Designing an antibody against an archaeal DUF211 protein

The target is a DUF211 domain-containing protein from a Thermoproteota archaeon. The site spans two helical stretches and nearby loops, and the binder is an antibody's paired heavy and light variable domains.

Target: MLLGLSSNSKEDSNKKISITRLVFDVVKPHKPDIVELSEAIAKLNGVKRVDIDVKDYDSNIERLRLVTVGDSLDLEIIKKTIKEYGGNVASLDGVSTLGESEEEK

Starting antibody: VH: EVQLLESGGGLVRPGGSLRLSCAASEFTIEDYLMVWVRQAPGKGLEWVSAIPAVLSSTYYADSVKSRFTISRDNSKNTLYLQMNSLRAEDTAVYYCARRDASGSLSFDLWGRGTLVTVSS VL: QSVLTQPPSVSAAPGQKVAVSCSGSSSNIGGSFVSWYQQLPGTAPKLLIYDSNKRPSGIPDRFSGSKSGTSATLGITGLQTGDEADYYCGTTGSSAGSLVFGGGTRLTVL

Folding the sequences together gives this model.
């Protein structure tokens, strides 16, 4: 309990934590288009697949379900990229996390 | 104060080179998409180049592709534009500008500009 | 050669109102938000309107913007001599990192 304060705690032994999937609800203007957005996210370190589906739209705005899949995904970098494309993350709707040691892959 | 300041302009002959600098104060340039926009004397604004905050990709107007290179040095909080093979039509005031990070896709901060004159 | 078309000049007397138009296409204005920039004589551009109709902090409400179809309009009411400037519309170009600007409109306050 005392060490459970997590003051400067790190997982520096044999245990790794990796975010492998993130699902975003995103609102953005029609341009830049979702093809450019998907390509931009796919170029980020650790990203292996990007799926974007337009769920609803009007004359100015589209609402997206945006799924990223990969290894050691960086939530902040992905959100920043979405913002560079005019998107705002309305919610984070899904997360998958893997806890593996390097030896037990 | 939050500001951008361009430097490095001057008189250069056709075929020459210049490197423009754009120093940022009181914000971290790495966090923003940055652009160069130029304005020939008596003319309108023309986008030149962009460098995103996150991606390594860079963007150029067709009129400057292969001749100009945008870059930044995050340790110096400075944006650069390397201009090679300069032509008379590159004569302009060059502004750097910052794109708003809130997702609006607008440029909320501009430098004062630096003049580049390409003349024989 | 501007992708976005603006009238070269407009004028009105102090206290009057004026509109500055910006015409584009479905590939730019029709699918994007529009920004407006004010450039006072001898100065750098300054953001005046973003997201087609919103004002940054410090911009008075006599400046307004609207967008319909492939056109955008900047409205200025209660004209002051200090509003004499060049006004540019801008929007995202063909790629995420590119911009297109209108050719600019010179406002004269007579």
């Amino acid at each position: 309990m005392l060490l459970g304060l997590s003051s400067n705690s790190k997982e520096d032994s044999n245990k790794k934590i990796s975010i492998t999937r993130l699902v975003f609800d995103v609102v953005k203007p029609h341009k830049p288009d979702i093809v450019e957005l998907s390509e931009a996210i796919a170029k980020l370190n650790g990203v292996k697949r990007v799926d974007i589906d337009v769920k609803d739209y009007d004359s100015n705005i589209e609402r997206l379900r945006l799924v990223t899949v990969g290894d050691s995904l960086d939530l902040e970098i992905i959100k920043k990229t979405i913002k560079e494309y005019g998107g705002n993350v309305a919610s984070l709707d899904g997360v998958s996390t893997l806890g593996e040691s390097e030896e037990e892959k | 104060e939050v500001q951008l300041l361009e430097s490095g302009g001057g008189l250069v002959r056709p075929g020459g080179s210049l490197r423009l600098s754009c120093a940022a104060s009181e914000f971290t340039i790495e966090d923003y998409l940055m652009v160069w926009v130029r304005q020939a004397p008596g003319k309108g604004l023309e986008w030149v180049s962009a460098i995103p905050a996150v991606l390594s990709s860079t963007y150029y107007a067709d009129s400057v592709k292969s001749r100009f290179t945008i870059s930044r040095d995050n340790s110096k909080n400075t944006l650069y534009l390397q201009m090679n093979s300069l032509r008379a039509e590159d004569t302009a005031v060059y502004y750097c500008a910052r794109r708003d990070a809130s997702g609006s896709l607008s440029f909320d901060l501009w430098g004062r500009g630096t003049l580049v004159t390409v003349s024989s | 050669q501007s992708v976005l078309t603006q009238p070269p000049s407009v004028s009105a007397a102090p206290g009057q109102k004026v509109a500055v138009s910006c015409s584009g296409s479905s590939s730019n204005i029709g699918g994007s938000f529009v920004s407006w920039y004010q450039q006072l004589p001898g100065t750098a551009p300054k953001l005046l309107i973003y997201d087609s109709n919103k004002r940054p902090s410090g911009i008075p409400d006599r400046f307004s913007g609207s967008k319909s179809g492939t056109s955008a309009t900047l409205g200025i009411t209660g004209l002051q001599t200090g509003d004499e400037a060049d006004y540019y519309c801008g929007t995202t170009g063909s790629s995420a990192g590119s911009l297109v600007f209108g050719g600019g409109t010179r406002l004269t306050v007579l």

Numbering runs sequentially along each chain. Antibody residues are labelled heavy or light, and all others are the target's. At the start, the heavy chain meets A40 and the stretch from K80 to G86, while the light chain reaches the P29–P32 loop, E36, I61 and Y85.

All structures and effects on binding here are inferred from computer predictions, not measured. Each trial modifies the current lead, the best design so far.

1. Heavy P52K with heavy L105W decreases predicted binding. Before the replacements, heavy P52 grazes E84 and heavy L105 rests against G86. Afterwards, the antibody cannot be placed reliably on the target. Both new side chains are larger and may be hard to accommodate, but their effects cannot be separated.

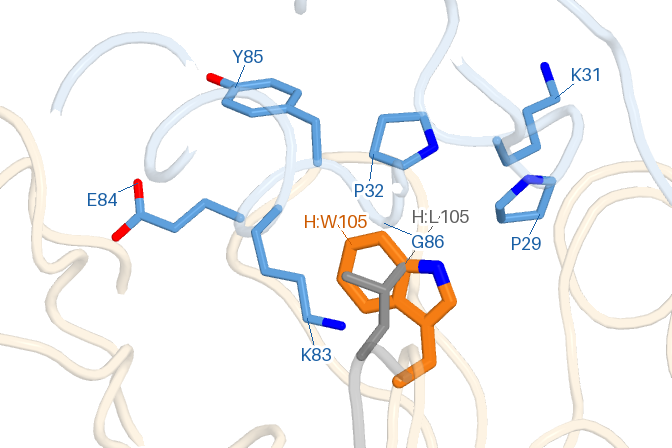
Heavy L105W near P29, K31, P32 and K83–G86, with the old side chain gray, the new one orange and target residues blue. In every panel, a dashed line is a polar contact in that particular model; the discussion ignores those that don't recur across predictions.

2. With heavy P52Y and heavy G103Y, the antibody is expected to bind better, and both are kept. Heavy Y52 lies against E84 and Y85, where the proline offered little contact, while heavy Y103 finds no lasting partner. Heavy Y59 gains a hydrogen bond to Y85 and heavy L55 reaches K43, though the heavy L105–G86 and light A96–P32 contacts disappear. The broad ring of heavy Y52 is the likelier source of the gain.

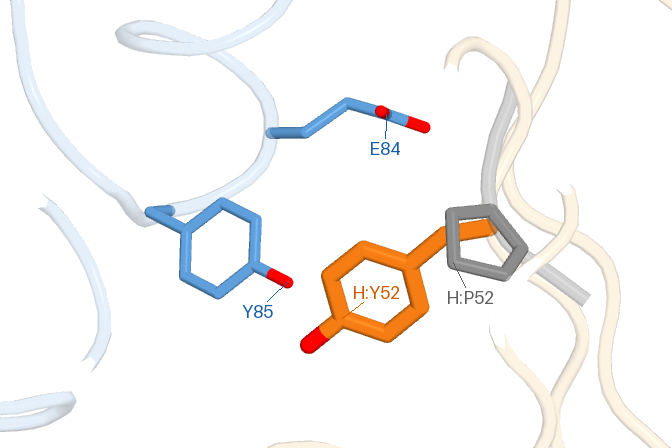
Heavy P52Y with target residues E84 and Y85.

3. The variant carrying heavy A53N and light G31F falls far below the current lead in modelled binding. Both original residues work through their backbones, with heavy A53 hydrogen bonding to E84 and light G31 to the backbone of H30 and K31. The variant has no dependable docked position. Such close approaches may leave little room for larger side chains.

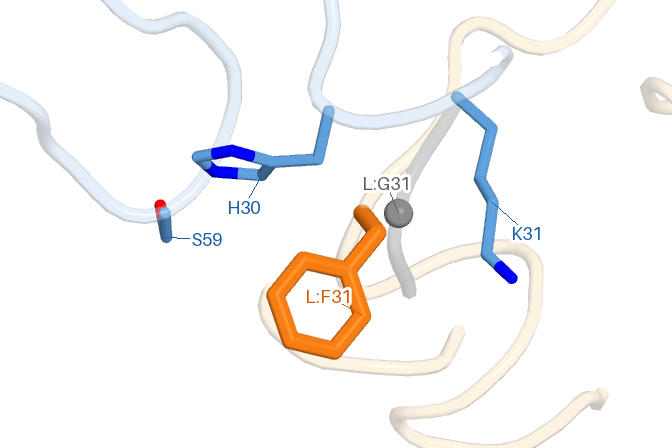
Light G31F near H30, K31 and S59, with the variant laid onto the earlier design's pose.

4. The antibody bearing heavy A101D and light T92Q is predicted to engage the target more tightly, and becomes the current lead. Heavy A101 has only a backbone hydrogen bond to K83, whereas the negatively charged aspartate forms a salt bridge with K80 and leans on K83. Light Q92, longer than the threonine that skims K31, settles against K31 and P32, and light A96 regains P32. Either replacement could account for the improvement.

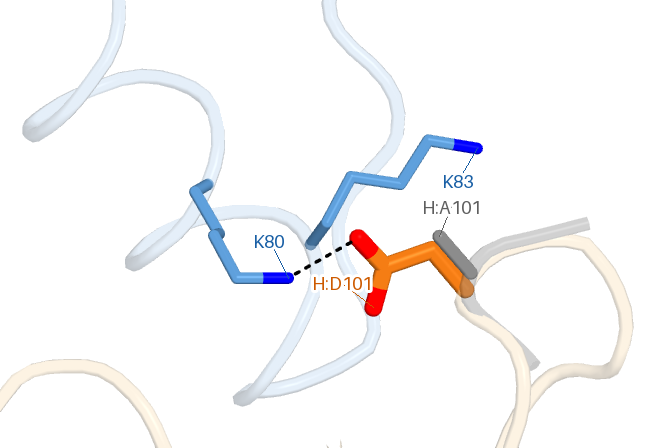
Heavy A101D with K80 and K83.

5. Heavy V54H with light S27E binds far more weakly in the prediction. The histidine retains the valine's contact with K80 and backbone hydrogen bond to E84, and light E27 turns a faint contact with K31 into a salt bridge. Heavy D101, however, loses its salt bridge to K80 and its packing against K83. The histidine may disturb that neighborhood, but the contacts do not fully explain so large a drop.

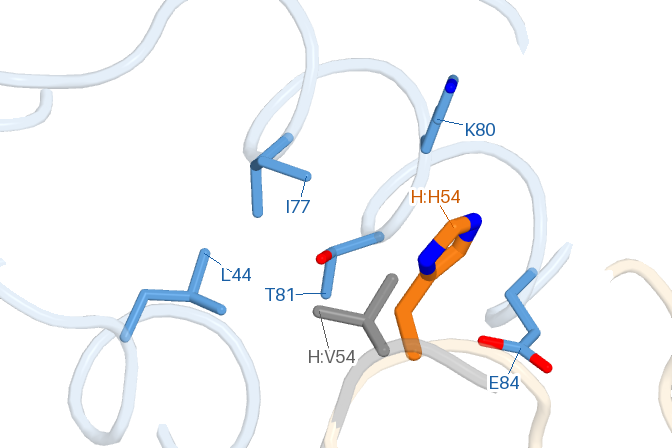
Heavy V54H among L44, I77, K80, T81 and E84.

6. Following heavy S104L and light S32D, the complex shows impaired computed binding. Both serines are marginal to the interface. Heavy L104 now rests on P29 and G86, and light D32 forms a salt bridge with K31 and a hydrogen bond to its backbone. Light S27 also bonds to K31, but light G31 loses its backbone link to that lysine, which may cost more than the new contacts return.

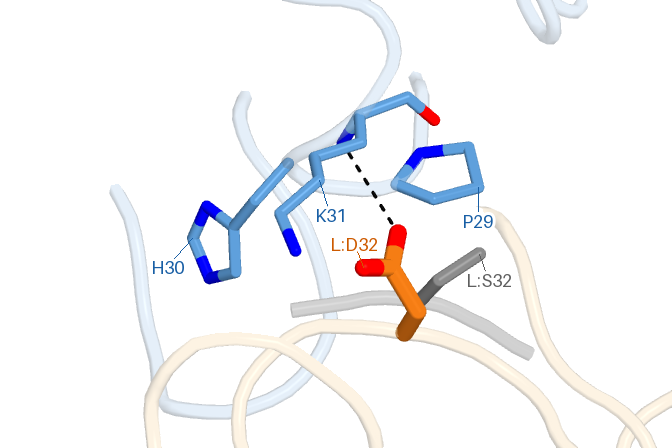
Light S32D beside P29, H30 and K31.

7. According to the model, heavy L55Y alone greatly decreases binding. The leucine sits against A40, K43 and L44. The tyrosine keeps L44 and hydrogen bonds to N45, but gives up A40 and K43. This patch seems to suit a compact, branched hydrocarbon better than a long ring with a polar tip.

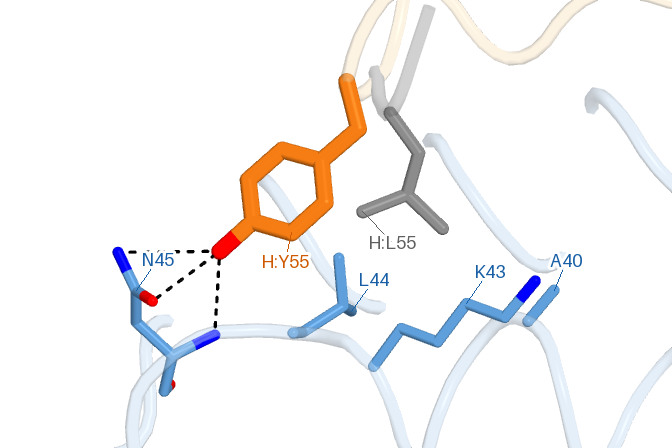
Heavy L55Y with A40, K43, L44 and N45.

8. With heavy L33Q and heavy D101N, expected binding stays about the same, and neither is kept. Heavy Q33 brushes E84 just as the leucine does. Neutral heavy N101 loses the K80 salt bridge and most of its contact with K83, while heavy R99 gains a hydrogen bond to the K83 backbone. The salt bridge therefore looks dispensable, at least in this combination.

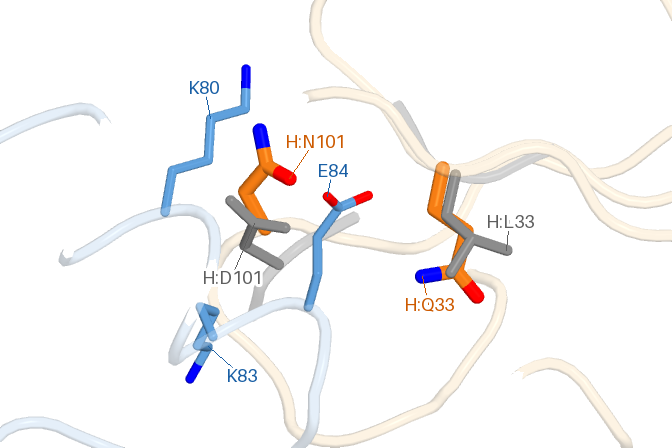
Heavy D101N and heavy L33Q near K80, K83 and E84.

9. Heavy Y52N with heavy D101L substantially underperforms the current lead in predicted binding. Heavy N52 still touches E84 but no longer Y85, and heavy Y59 loses its hydrogen bond to Y85 too. Heavy L101 keeps just a backbone bond to K83, while heavy D31 takes over the salt bridge with K80. Since trial 8 tolerates losing the aspartate, the lost hold on Y85 is the stronger suspect, although a greasy leucine between lysines may also hurt.

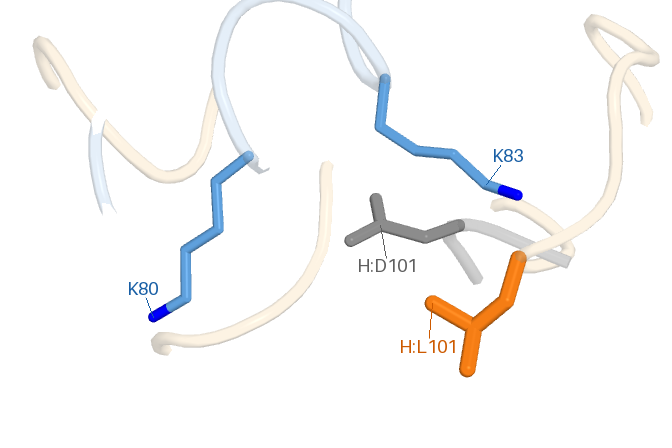
Heavy D101L with K80 and K83.

10. The antibody bearing heavy Y52R and heavy A53T is modelled to engage the target far less tightly. The replacements fall on the ring covering E84 and Y85 and the alanine whose backbone bonds to E84, and no credible complex emerges. Arginine's charge might seem a match for E84, but it may substitute poorly for the ring, and branched threonine may crowd the backbone contact.

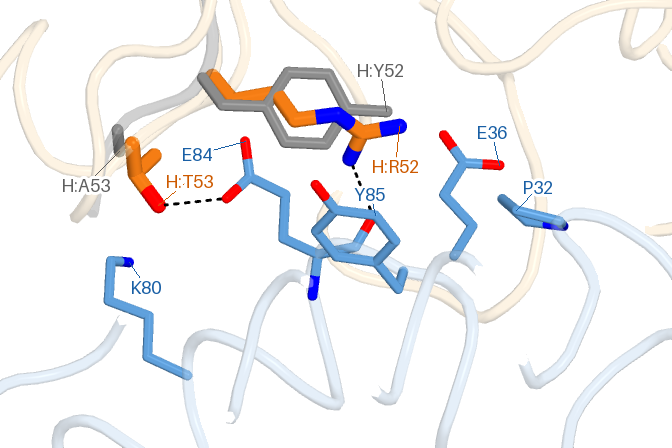
Heavy Y52R and heavy A53T near P32, E36, K80, E84 and Y85.

11. The heavy D101P and light A96G variant has weaker predicted binding. Heavy P101 still rests on K83, and the K80 salt bridge again passes to heavy D31. Light G96 keeps its backbone hydrogen bond to E36 but loses the alanine's packing against P32, E36 and Y85. That single methyl group probably fills useful space, though the proline may share the blame.

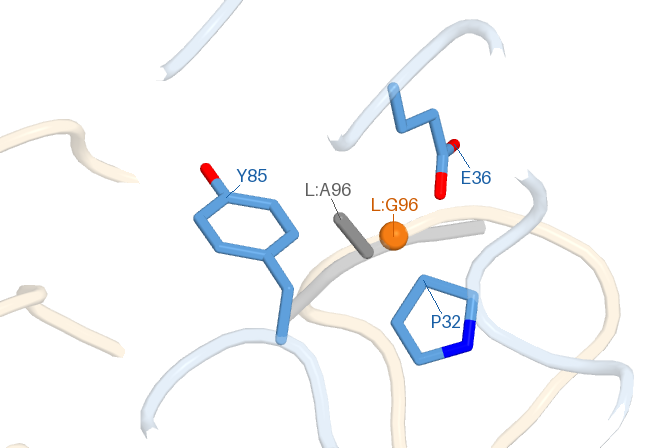
Light A96G with P32, E36 and Y85.

12. Following heavy L33I, the complex shows improved computed binding, and the replacement is carried forward. Isoleucine branches closer to the backbone than leucine, and it presses against E84, which the leucine only skims. Heavy V54 also gains packing against E84, and heavy R99 bonds to the K83 backbone. The two side chains are the same size, so the benefit appears to come from shape.

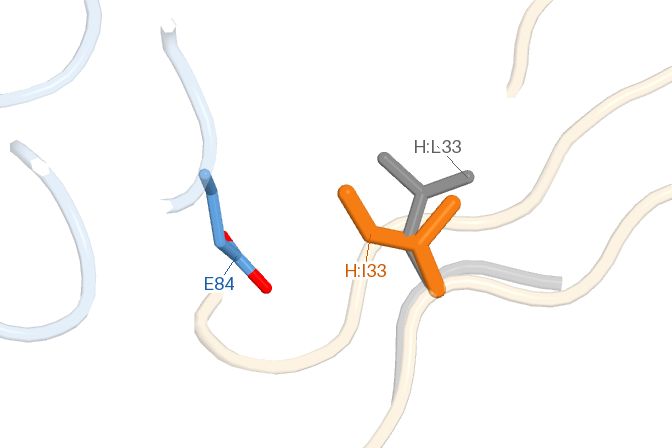
Heavy L33I beside E84.

13. According to the model, light S32N with light F33N leaves binding roughly unaffected, so the current lead stays. Light N32 rests on P29 and K31, which the serine hardly reaches, and hydrogen bonds to the K31 backbone. Light N33 gives up the phenylalanine's contact with P29, and light G31 loses its bond to K31. Gains and losses plausibly cancel.

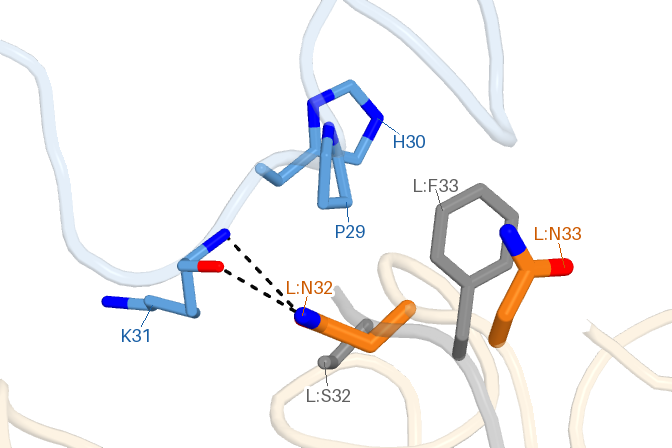
Light S32N and light F33N with P29, H30 and K31.

14. With light S27E and light S32I, the antibody is expected to bind far worse. Both serines lie at the edge of K31. In the variant the antibody shifts, leaving light E27 faintly touching D58 and S59, light I32 without a steady partner, and light G31 without its backbone bonds to H30 and K31. Losing that anchor may explain the drop. Light S27E is also present in trial 5, but is never tested alone.

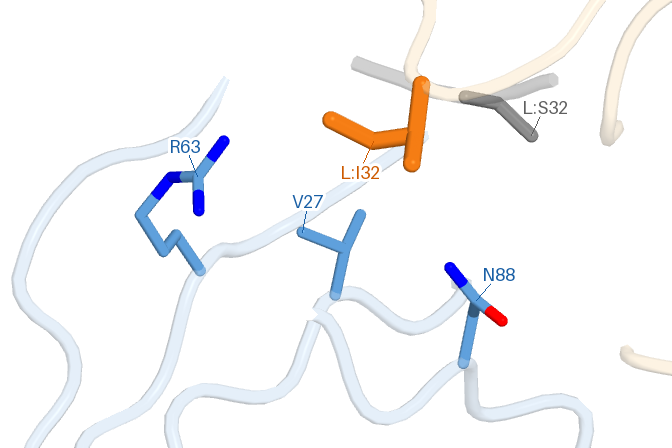
Light S32I with V27, R63 and N88, with the old binder laid onto the new pose.

15. The variant carrying heavy Y103G and heavy L105P outperforms the current lead in predicted binding, and both are kept. Neither old side chain holds the target steadily. The restored glycine just grazes K83 and G86, and the proline makes no lasting contact, but heavy D101 gains a backbone hydrogen bond to K83. The benefit may be indirect, with less bulk and a constraining proline helping to shape the heavy chain's third binding loop.

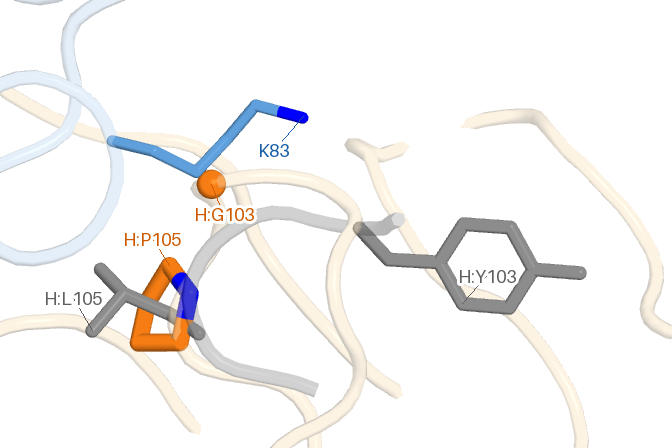
Heavy Y103G and heavy L105P near K83, with the old binder laid onto the new pose.

16. The antibody bearing heavy L55Y and light A96E is predicted to engage the target far less tightly, with no reliable bound arrangement. In the current lead, heavy L55 rests on K43 and L44, while light A96 nestles against P32 and Y85 and bonds to E36 through its backbone. The tyrosine is already costly in trial 7, and the glutamate may add crowding and repulsion from E36.

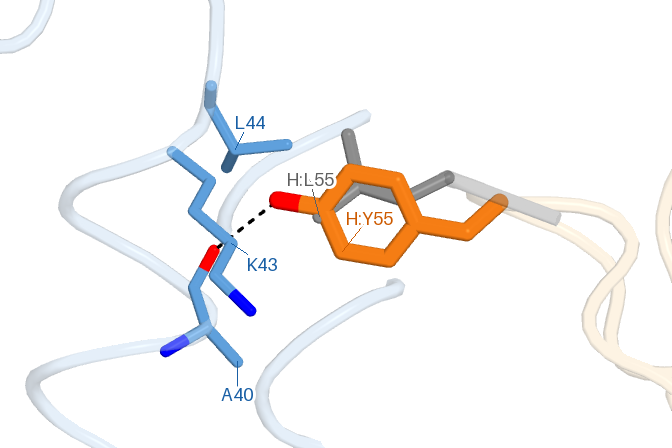
Heavy L55Y with A40, K43 and L44.

The best design comes from trial 15 and ranks far above the start, with a confidently predicted interface. It carries heavy L33I, P52Y, A101D and L105P, plus light T92Q.

Final antibody: VH: EVQLLESGGGLVRPGGSLRLSCAASEFTIEDYIMVWVRQAPGKGLEWVSAIYAVLSSTYYADSVKSRFTISRDNSKNTLYLQMNSLRAEDTAVYYCARRDDSGSPSFDLWGRGTLVTVSS VL: QSVLTQPPSVSAAPGQKVAVSCSGSSSNIGGSFVSWYQQLPGTAPKLLIYDSNKRPSGIPDRFSGSKSGTSATLGITGLQTGDEADYYCGTQGSSAGSLVFGGGTRLTVL

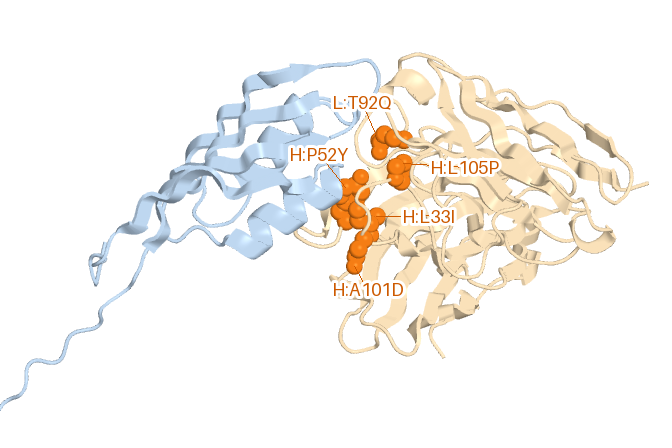
The final complex, with the target pale blue, the antibody pale orange and side chains that differ from the start as orange spheres.

The predictions favor a close fit around E84 and Y85. That means isoleucine at heavy 33, tyrosine's ring at heavy 52, and compact heavy A53 and V54, whose backbones bond to E84. Heavy Y59 hydrogen bonds to Y85, and heavy R99 to the backbone of K83 and E84. Beside them, heavy 55 favors leucine over tyrosine against K43 and L44. Aspartate or asparagine seems acceptable at heavy 101, and glycine at heavy 103 with proline at heavy 105 appears to help the loop meet K83.

On the light chain, the models favor glycine at 31 for backbone bonds to H30 and K31, glutamine at 92 against K31 and P32, and alanine at 96 against P32 and Y85. They argue against adding bulk at close backbone contacts, or chasing K31 with acids at light 27 or 32, although those replacements all come in pairs. Overall, shape and backbone hydrogen bonds appear to count for more on this target than extra salt bridges.